Designing a nanobody against an Achromobacter carbohydrate isomerase

A tryptophan in a surface loop was the most distinctive residue of this site on the target, a carbohydrate isomerase from Achromobacter, possibly a single domain of it. Beside the loop lay several strands and the end of the chain. All structures and outcomes here were predicted by a model, and none was measured.

Target sequence: MSIYVITAVRRNPETGNVTRVLWGRADPDANGWNSPQIEADAMDVVDAIMSGDTVTTRHAVVGGHVAGRDVRVEVQAHGVEVLRSEASDDANLRGLEDLPEF

Starting nanobody sequence: DVQLQESGGGSVQAGGSLTLSCTASGLRSPFYEIGWYRQAPGKERELIATIALLDMTWYKDSVQGRFIITRDNTGDNTKSTVTLQMNRLKPEDTAVYYCNTQDYKYKEDTWGQGTRVTVSS

Folding the sequences together gives this model.
Amino acid sequence: MSIYVITAVRRNPETGNVTRVLWGRADPDANGWNSPQIEADAMDVVDAIMSGDTVTTRHAVVGGHVAGRDVRVEVQAHGVEVLRSEASDDANLRGLEDLPEF
Amino acid sequence: DVQLQESGGGSVQAGGSLTLSCTASGLRSPFYEIGWYRQAPGKERELIATIALLDMTWYKDSVQGRFIITRDNTGDNTKSTVTLQMNRLKPEDTAVYYCNTQDYKYKEDTWGQGTRVTVSS
């Protein structure tokens, strides 16, 4: 099981759905990566989640950054797979919708 | 256009330290990554360290724990200075070191001229 972190997204302007990401395999013990950050297709993120990997987000704050909600796959009409933030009881947790667009 | 100014190379005895610096100017967006590559004689250029969004870093195994990449966050999105602190240098670290910027928004890839590091035994 690997942990991936998304730091920025590109969205379809018509639907708002994530189409591309900047992400990497996170080092769970440090502020760092286990592999260089890369640009990837949203379907690569879907594949990672479906294979049992954890995908989460990370967001800039004053003086550092904070982890956001995990990312899940939502299956829509005709089997279309889209990325969404996991539901959270903490309304202040940031999610996929809060990431900057590149 | 992005401009890169590298400095800090030189000769040092094994076990010594050097600090490389790369100043990037003319950056067009905050969506860039700065990396250090090196190329030893007769070898392929290899990526050894990066600093990405949120100052998240990556190191190649051969330099992990010895090299430290940091960035000066001035709040000016057009300029960035990145340093590579190289400690406990070994003769196999002898190479030309290149700074590179990659902007993911505008798809720009810029290289410095390189700075030579020589580590004698």

Numbering runs sequentially along each chain, without an antibody scheme. In the starting model, binder Phe31 in CDR1 lay against the target's tail, CDR2 ran along the loop holding target Trp33, and CDR3 reached toward target Leu22 and Glu39. Each candidate made swaps in the best binder design so far and was compared with it.

For the candidate with F31L and L54R, predicted affinity fell. Binder Phe31 had rested on target Ala8, Pro100, Glu101 and Phe102, and binder Leu54 on target Thr7, Arg58, Ala60 and His65. The variant could not be placed reliably. Losing a ring or bringing a positive charge near target Arg58 might have been responsible.

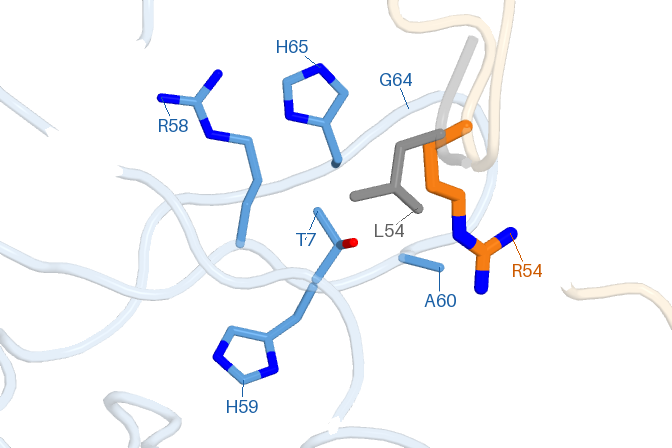
L54R overlaid on the earlier pose near target Thr7, Arg58 and His65, with the old side chain gray, the new one orange and target residues blue. These views use one predicted model apiece and draw its polar contacts as dashes; the text follows the consensus of the predictions, so the two can differ.

L54I with Y104I could be thought of as a predicted downgrade to binding. Binder Tyr104 in CDR3 had touched target Leu22, Glu39 and Phe102 and hydrogen-bonded to the backbone of target Gln37. No dependable pose emerged. Both positions received a hydrophobic side chain, so hydrophobicity alone was apparently insufficient.

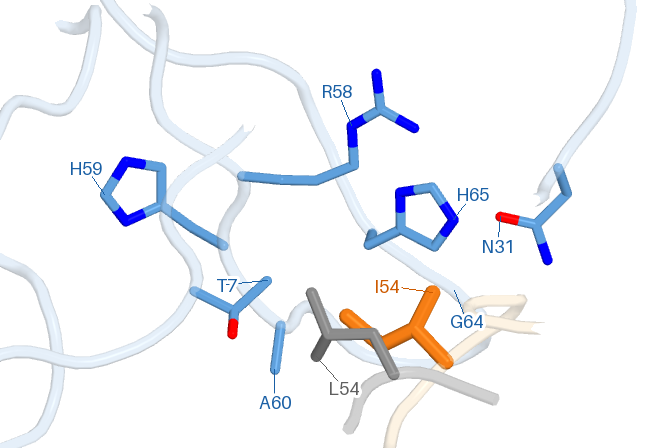
L54I overlaid on the earlier pose near target Thr7, Arg58, Ala60 and His65.

With A52F, Y104H and K105R, the modelled association seemed to deteriorate. Binder Ala52 had sat against target Gln37, and binder Lys105 against target Phe102. The new arrangement was uncertain, though phenylalanine may have crowded position 52 and histidine offered less nonpolar surface than tyrosine.

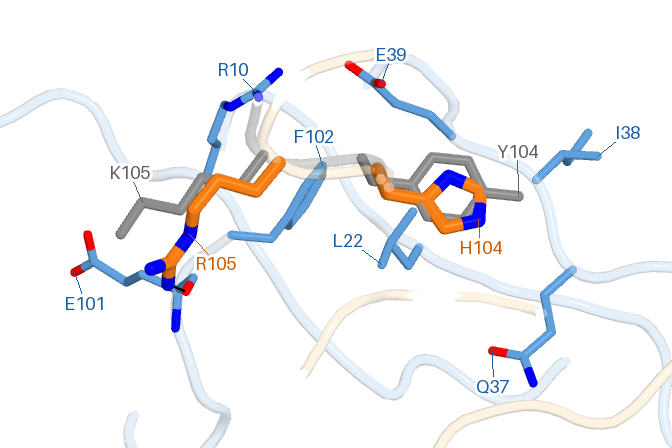
Y104H and K105R near target Arg10, Leu22, Glu39 and Phe102.

Swapping in A52S, L53F and K105A left a binder predicted to be stronger. Binder Ser52 only grazed target Trp33 and Gln37, while binder Phe53 kept the leucine's contact with target Thr7 and also reached target Leu22. Binder Ala105 gave up target Phe102, but backbone hydrogen bonds now linked binder positions 104 and 105 with target Arg10. Removing a lysine near that arginine may have eased the approach, though no swap was tested alone. Binder Met56 and Thr57 also engaged target Asn31, while binder Leu54 lost target His65. All three swaps were carried forward.

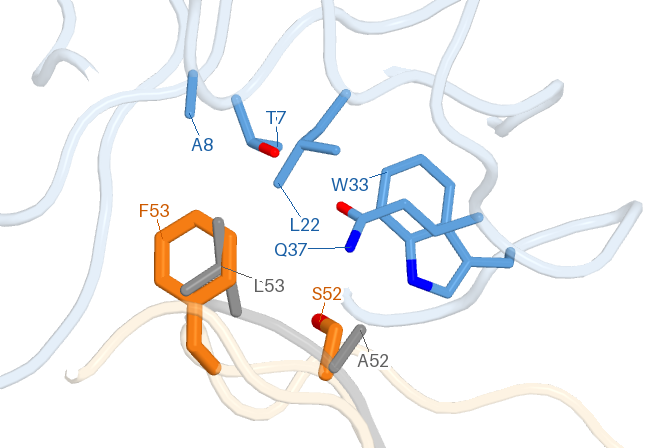
L53F and A52S near target Thr7, Leu22, Trp33 and Gln37.

The status of E33Y, F53L and A105L was sharply diminished predicted affinity. Binder Glu33 in CDR1 had only brushed target Gln37, binder Phe53 had met target Thr7 and Leu22, and binder Ala105 had bonded to target Arg10. The model found no convincing placement. Added bulk at 33 or 105 was a possible cause.

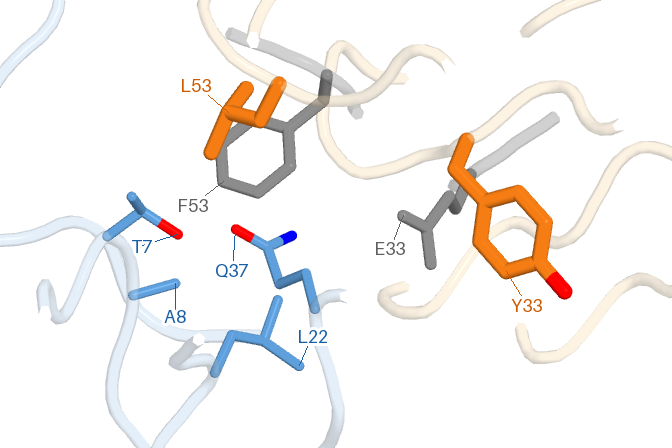
F53L and E33Y near target Thr7, Leu22 and Gln37.

The predicted effect of F53S and T57F on binding was a large reduction. Serine removed the ring that had covered target Thr7 and Leu22. Binder Thr57 had paired backbone to backbone with target Asn31 and Trp33, which a bulky replacement might have disturbed, but the complex was too uncertain to tell.

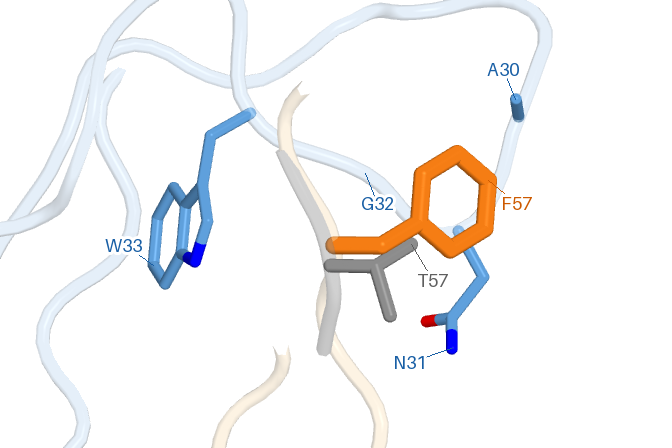
T57F beside target Asn31, Gly32 and Trp33.

For the W58F and Y104R candidate, computed affinity fell steeply. Binder Trp58 had spread across target Trp33, Asn34, Ser35 and Pro36, and binder Tyr104 had covered target Leu22. No trustworthy pose remained. Phenylalanine offered the loop a smaller face, and arginine put a charge beside a nonpolar residue.

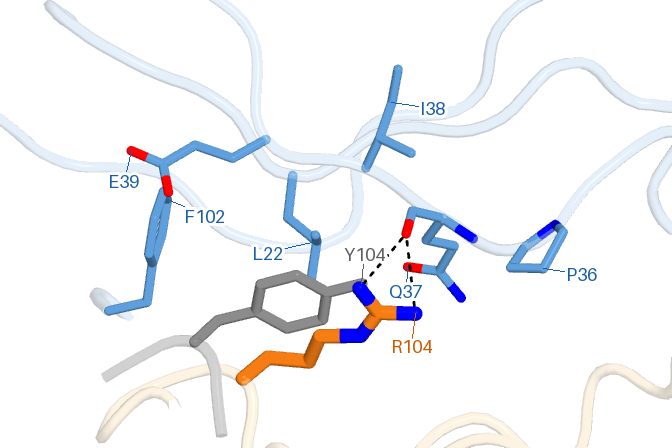
Y104R near target Leu22, Ile38, Glu39 and Phe102.

F53L, D55N and W58L together amounted to a major downgrade in predicted binding. Binder Asp55 had made only glancing contact with target Asn31, whereas the rings at binder 53 and 58 had lain against the target. The variant's position was unresolved. Losing the broad tryptophan face was a plausible, unisolated cause.

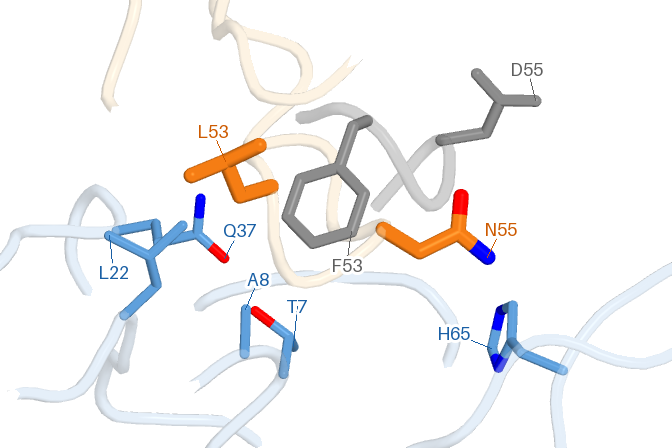
F53L and D55N overlaid on the earlier pose near target Thr7, Leu22 and His65.

With E33G and F53I, the modelled association seemed to deteriorate badly, and no clear pose was found. Binder Glu33 had scarcely met target Gln37, so its contacts explained little. Glycine may have loosened the binder, or isoleucine may have fitted poorly against target Thr7.

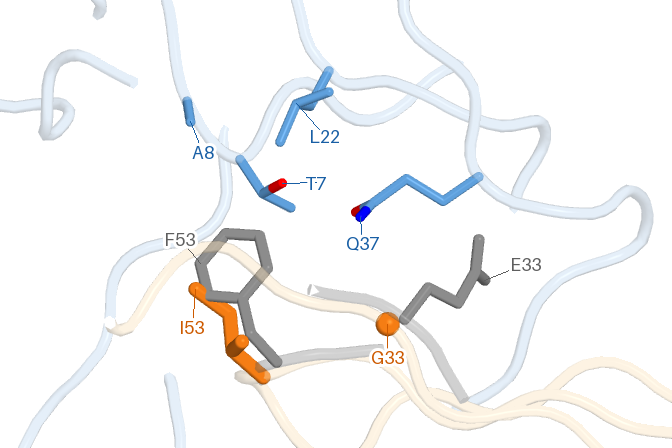
F53I and E33G near target Thr7, Leu22 and Gln37.

Swapping in Q102R and K107R gave a stronger predicted binder. Binder position 102 had no consistent target contact before or after. Binder Arg107, like the lysine, formed a salt bridge with target Glu39 while lying near the like charges of target Arg10 and Arg20. These unchanged contacts did not explain the gain. Both swaps were kept.

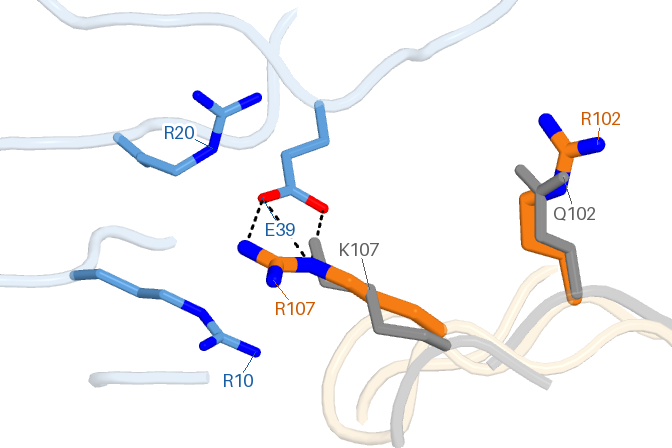
K107R and Q102R with target Arg10, Arg20 and Glu39.

The status of F53L with Y104F was improved predicted affinity. Binder Leu53 kept target Thr7 but let go of target Leu22. Binder Phe104 lost the tyrosine's hydrogen bonds with target Arg10 and Gln37, stayed on target Leu22 and gained target Ile38, a nonpolar pair that plausibly suited a ring without a hydroxyl. Binder Ser52 now hydrogen-bonded to target Trp33, and binder Leu54 regained target His65. Both swaps were carried forward, suggesting that F53L alone had not caused the earlier losses that included it.

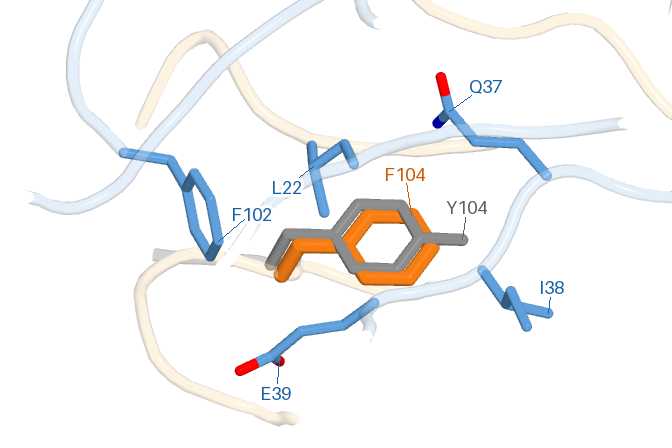
Y104F near target Leu22, Gln37, Ile38 and Glu39.

The computed effect of F31M, E33D and R107T was a large reduction in binding. The swaps removed the ring lying on the target's tail, shortened the acid near target Gln37 and took away the charge paired with target Glu39. Without a reliable pose, their shares could not be separated.

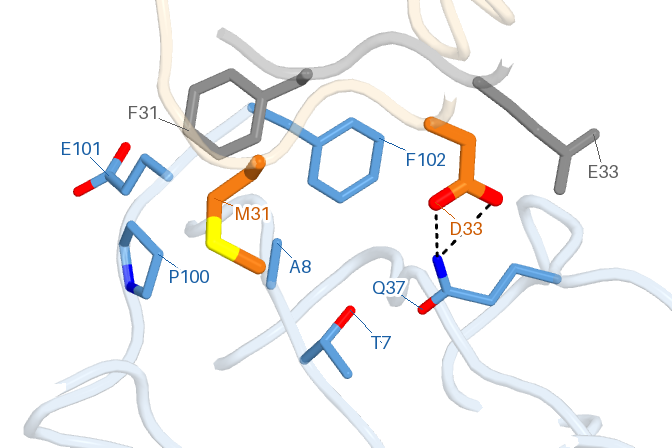
F31M and E33D near target Ala8, Gln37, Pro100 and Phe102.

For the M56R, F104A and R107H candidate, predicted affinity dropped far below the best design so far. Binder Met56 had lain against target Trp33 and Arg58, where an arginine risked repulsion. Alanine probably could not cover target Leu22 and Ile38, and mostly neutral histidine was a poor partner for target Glu39. The placement was doubtful.

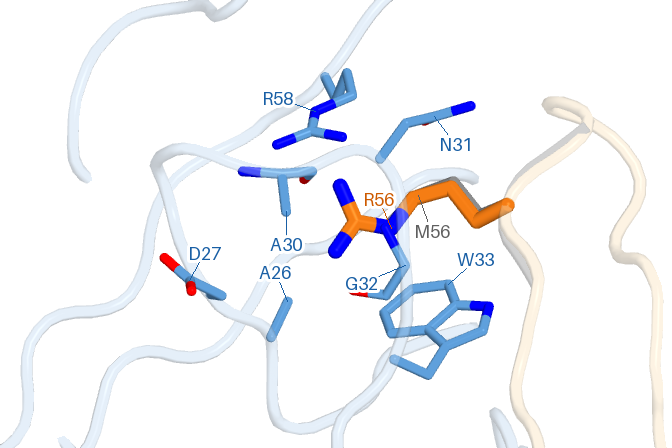
M56R overlaid on the earlier pose near target Asn31, Trp33 and Arg58.

L54S, T57V and F104Y could be regarded as a severe downgrade to modelled binding, with no settled pose. Binder Leu54 had contacted target Arg58, His59, Ala60 and His65, a surface serine could hardly cover. Valine removed a hydroxyl from the residue paired with target Trp33. Tyrosine at 104 had been tolerated before, so it seemed an unlikely sole cause.

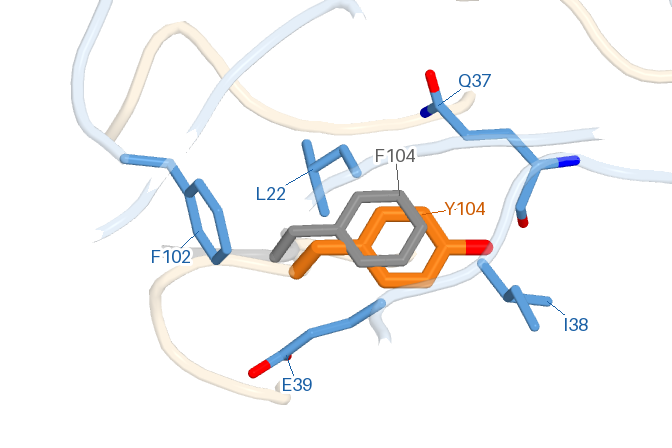
F104Y overlaid on the earlier pose near target Leu22, Ile38 and Glu39.

With F31Y and R107P, the predicted association deteriorated greatly. Binder Tyr31 kept target Ala8 and Pro100 but lost target Glu101 and Phe102, and binder Pro107 gave up the salt bridge to target Glu39. Binder Ser52, Leu53 and Trp58 lost target Trp33, Thr7 and Asn34, respectively. New hydrogen bonds from binder Glu33 and Arg102 to target Gln37 apparently did not compensate.

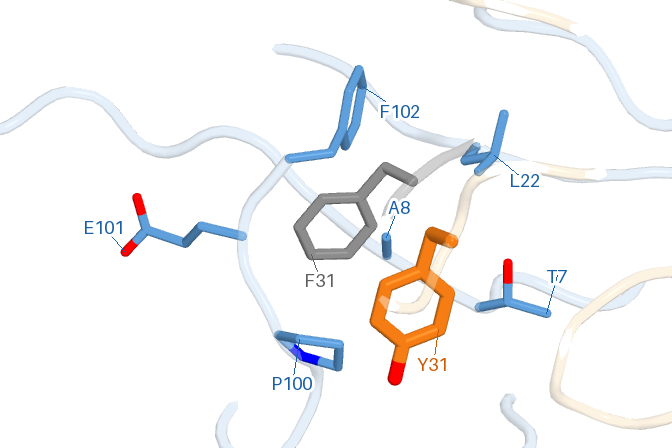
F31Y near target Ala8, Pro100, Glu101 and Phe102.

Swapping in S52A, W58Y and A105P left a far weaker predicted binder that could not be positioned with confidence. Alanine removed the hydroxyl that had bonded to target Trp33, and tyrosine shrank the ring on that loop. Proline constrained the backbone that had bonded to target Arg10. Any of these might have mattered.

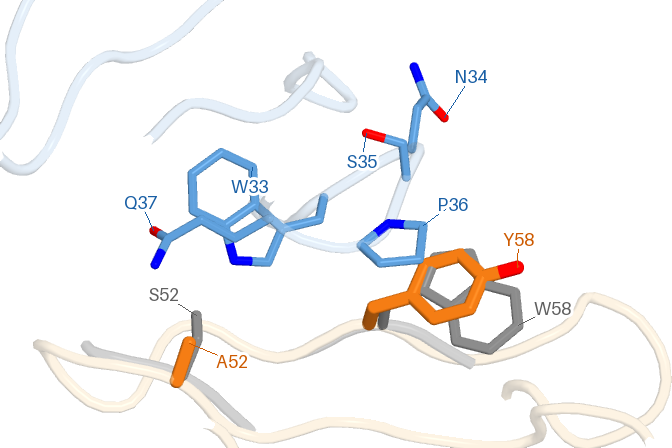
W58Y and S52A beside the target stretch from Trp33 to Gln37.

The status of D55S with T57G was diminished predicted affinity. Binder Asp55 had made a backbone hydrogen bond with target Asn31, which the serine merely brushed. Binder Gly57 kept the backbone pairing with target Trp33, so that bond did not require threonine. Binder Met56 gained a backbone bond with target Trp33 but lost target Arg58, and binder Leu53 left target Thr7, perhaps reflecting a looser CDR2.

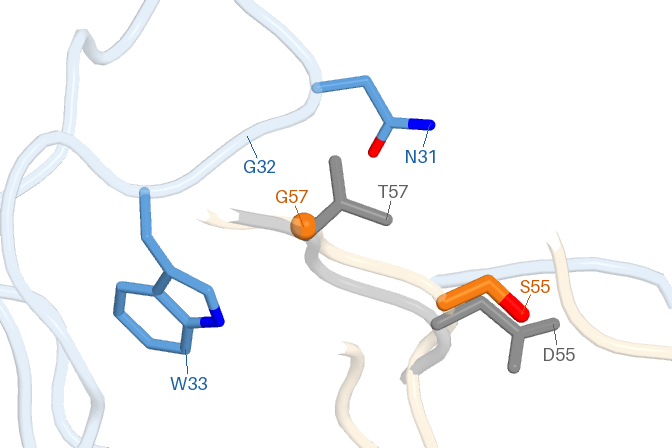
T57G and D55S near target Asn31, Gly32 and Trp33.

The predicted effect of L54N, D55N and R107K was a large reduction in binding, and the pose was indeterminate. Lysine at binder 107 had paired with target Glu39 in earlier designs. Suspicion therefore fell more on a polar residue replacing binder Leu54 against target Ala60 and His65, or on the lost charge near target Asn31.

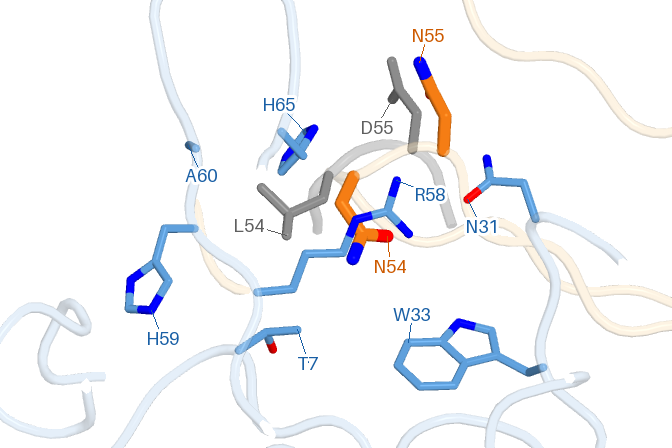
L54N and D55N overlaid on the earlier pose near target Asn31, Arg58, Ala60 and His65.

The best design overall was the one produced by F53L and Y104F. It differed from the start by A52S, Q102R, Y104F, K105A and K107R, with position 53 back at leucine. It was predicted to bind far better than the start, with a moderately confident interface.

Final sequence: DVQLQESGGGSVQAGGSLTLSCTASGLRSPFYEIGWYRQAPGKERELIATISLLDMTWYKDSVQGRFIITRDNTGDNTKSTVTLQMNRLKPEDTAVYYCNTRDFAYREDTWGQGTRVTVSS

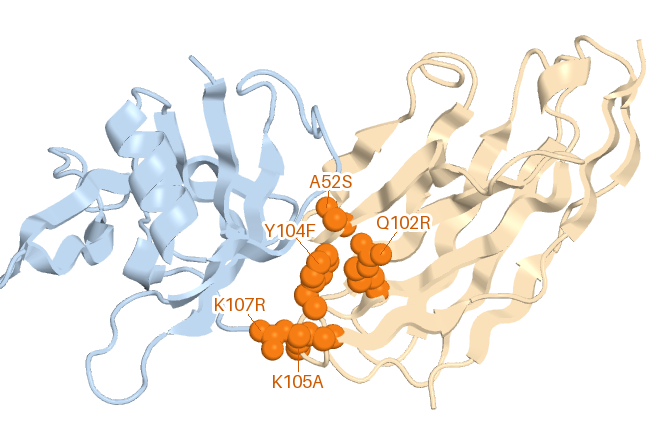
The whole final complex, with the target pale blue, the binder pale orange and side chains that differ from the start as orange spheres.

Since swaps always came in groups, the preferences at single positions remained inferences. The predictions favored nonpolar cover from binder Phe31 on the target's tail, Phe104 on target Leu22 and Ile38, Leu53 on target Thr7, and Leu54 beside target Ala60 and His65. At the loop around target Trp33, they favored the binder's broad Trp58, uncharged Met56 and small, hydrogen-bonding Ser52, with backbone bonds from Asp55 and Thr57. In CDR3, they favored a small residue at binder 105, near target Arg10, and a positive one at 107, facing target Glu39. They disfavored candidates that shrank the rings at binder 31, 58 or 104, replaced Leu54 or Thr57, removed the charge at 107, or put proline in CDR3.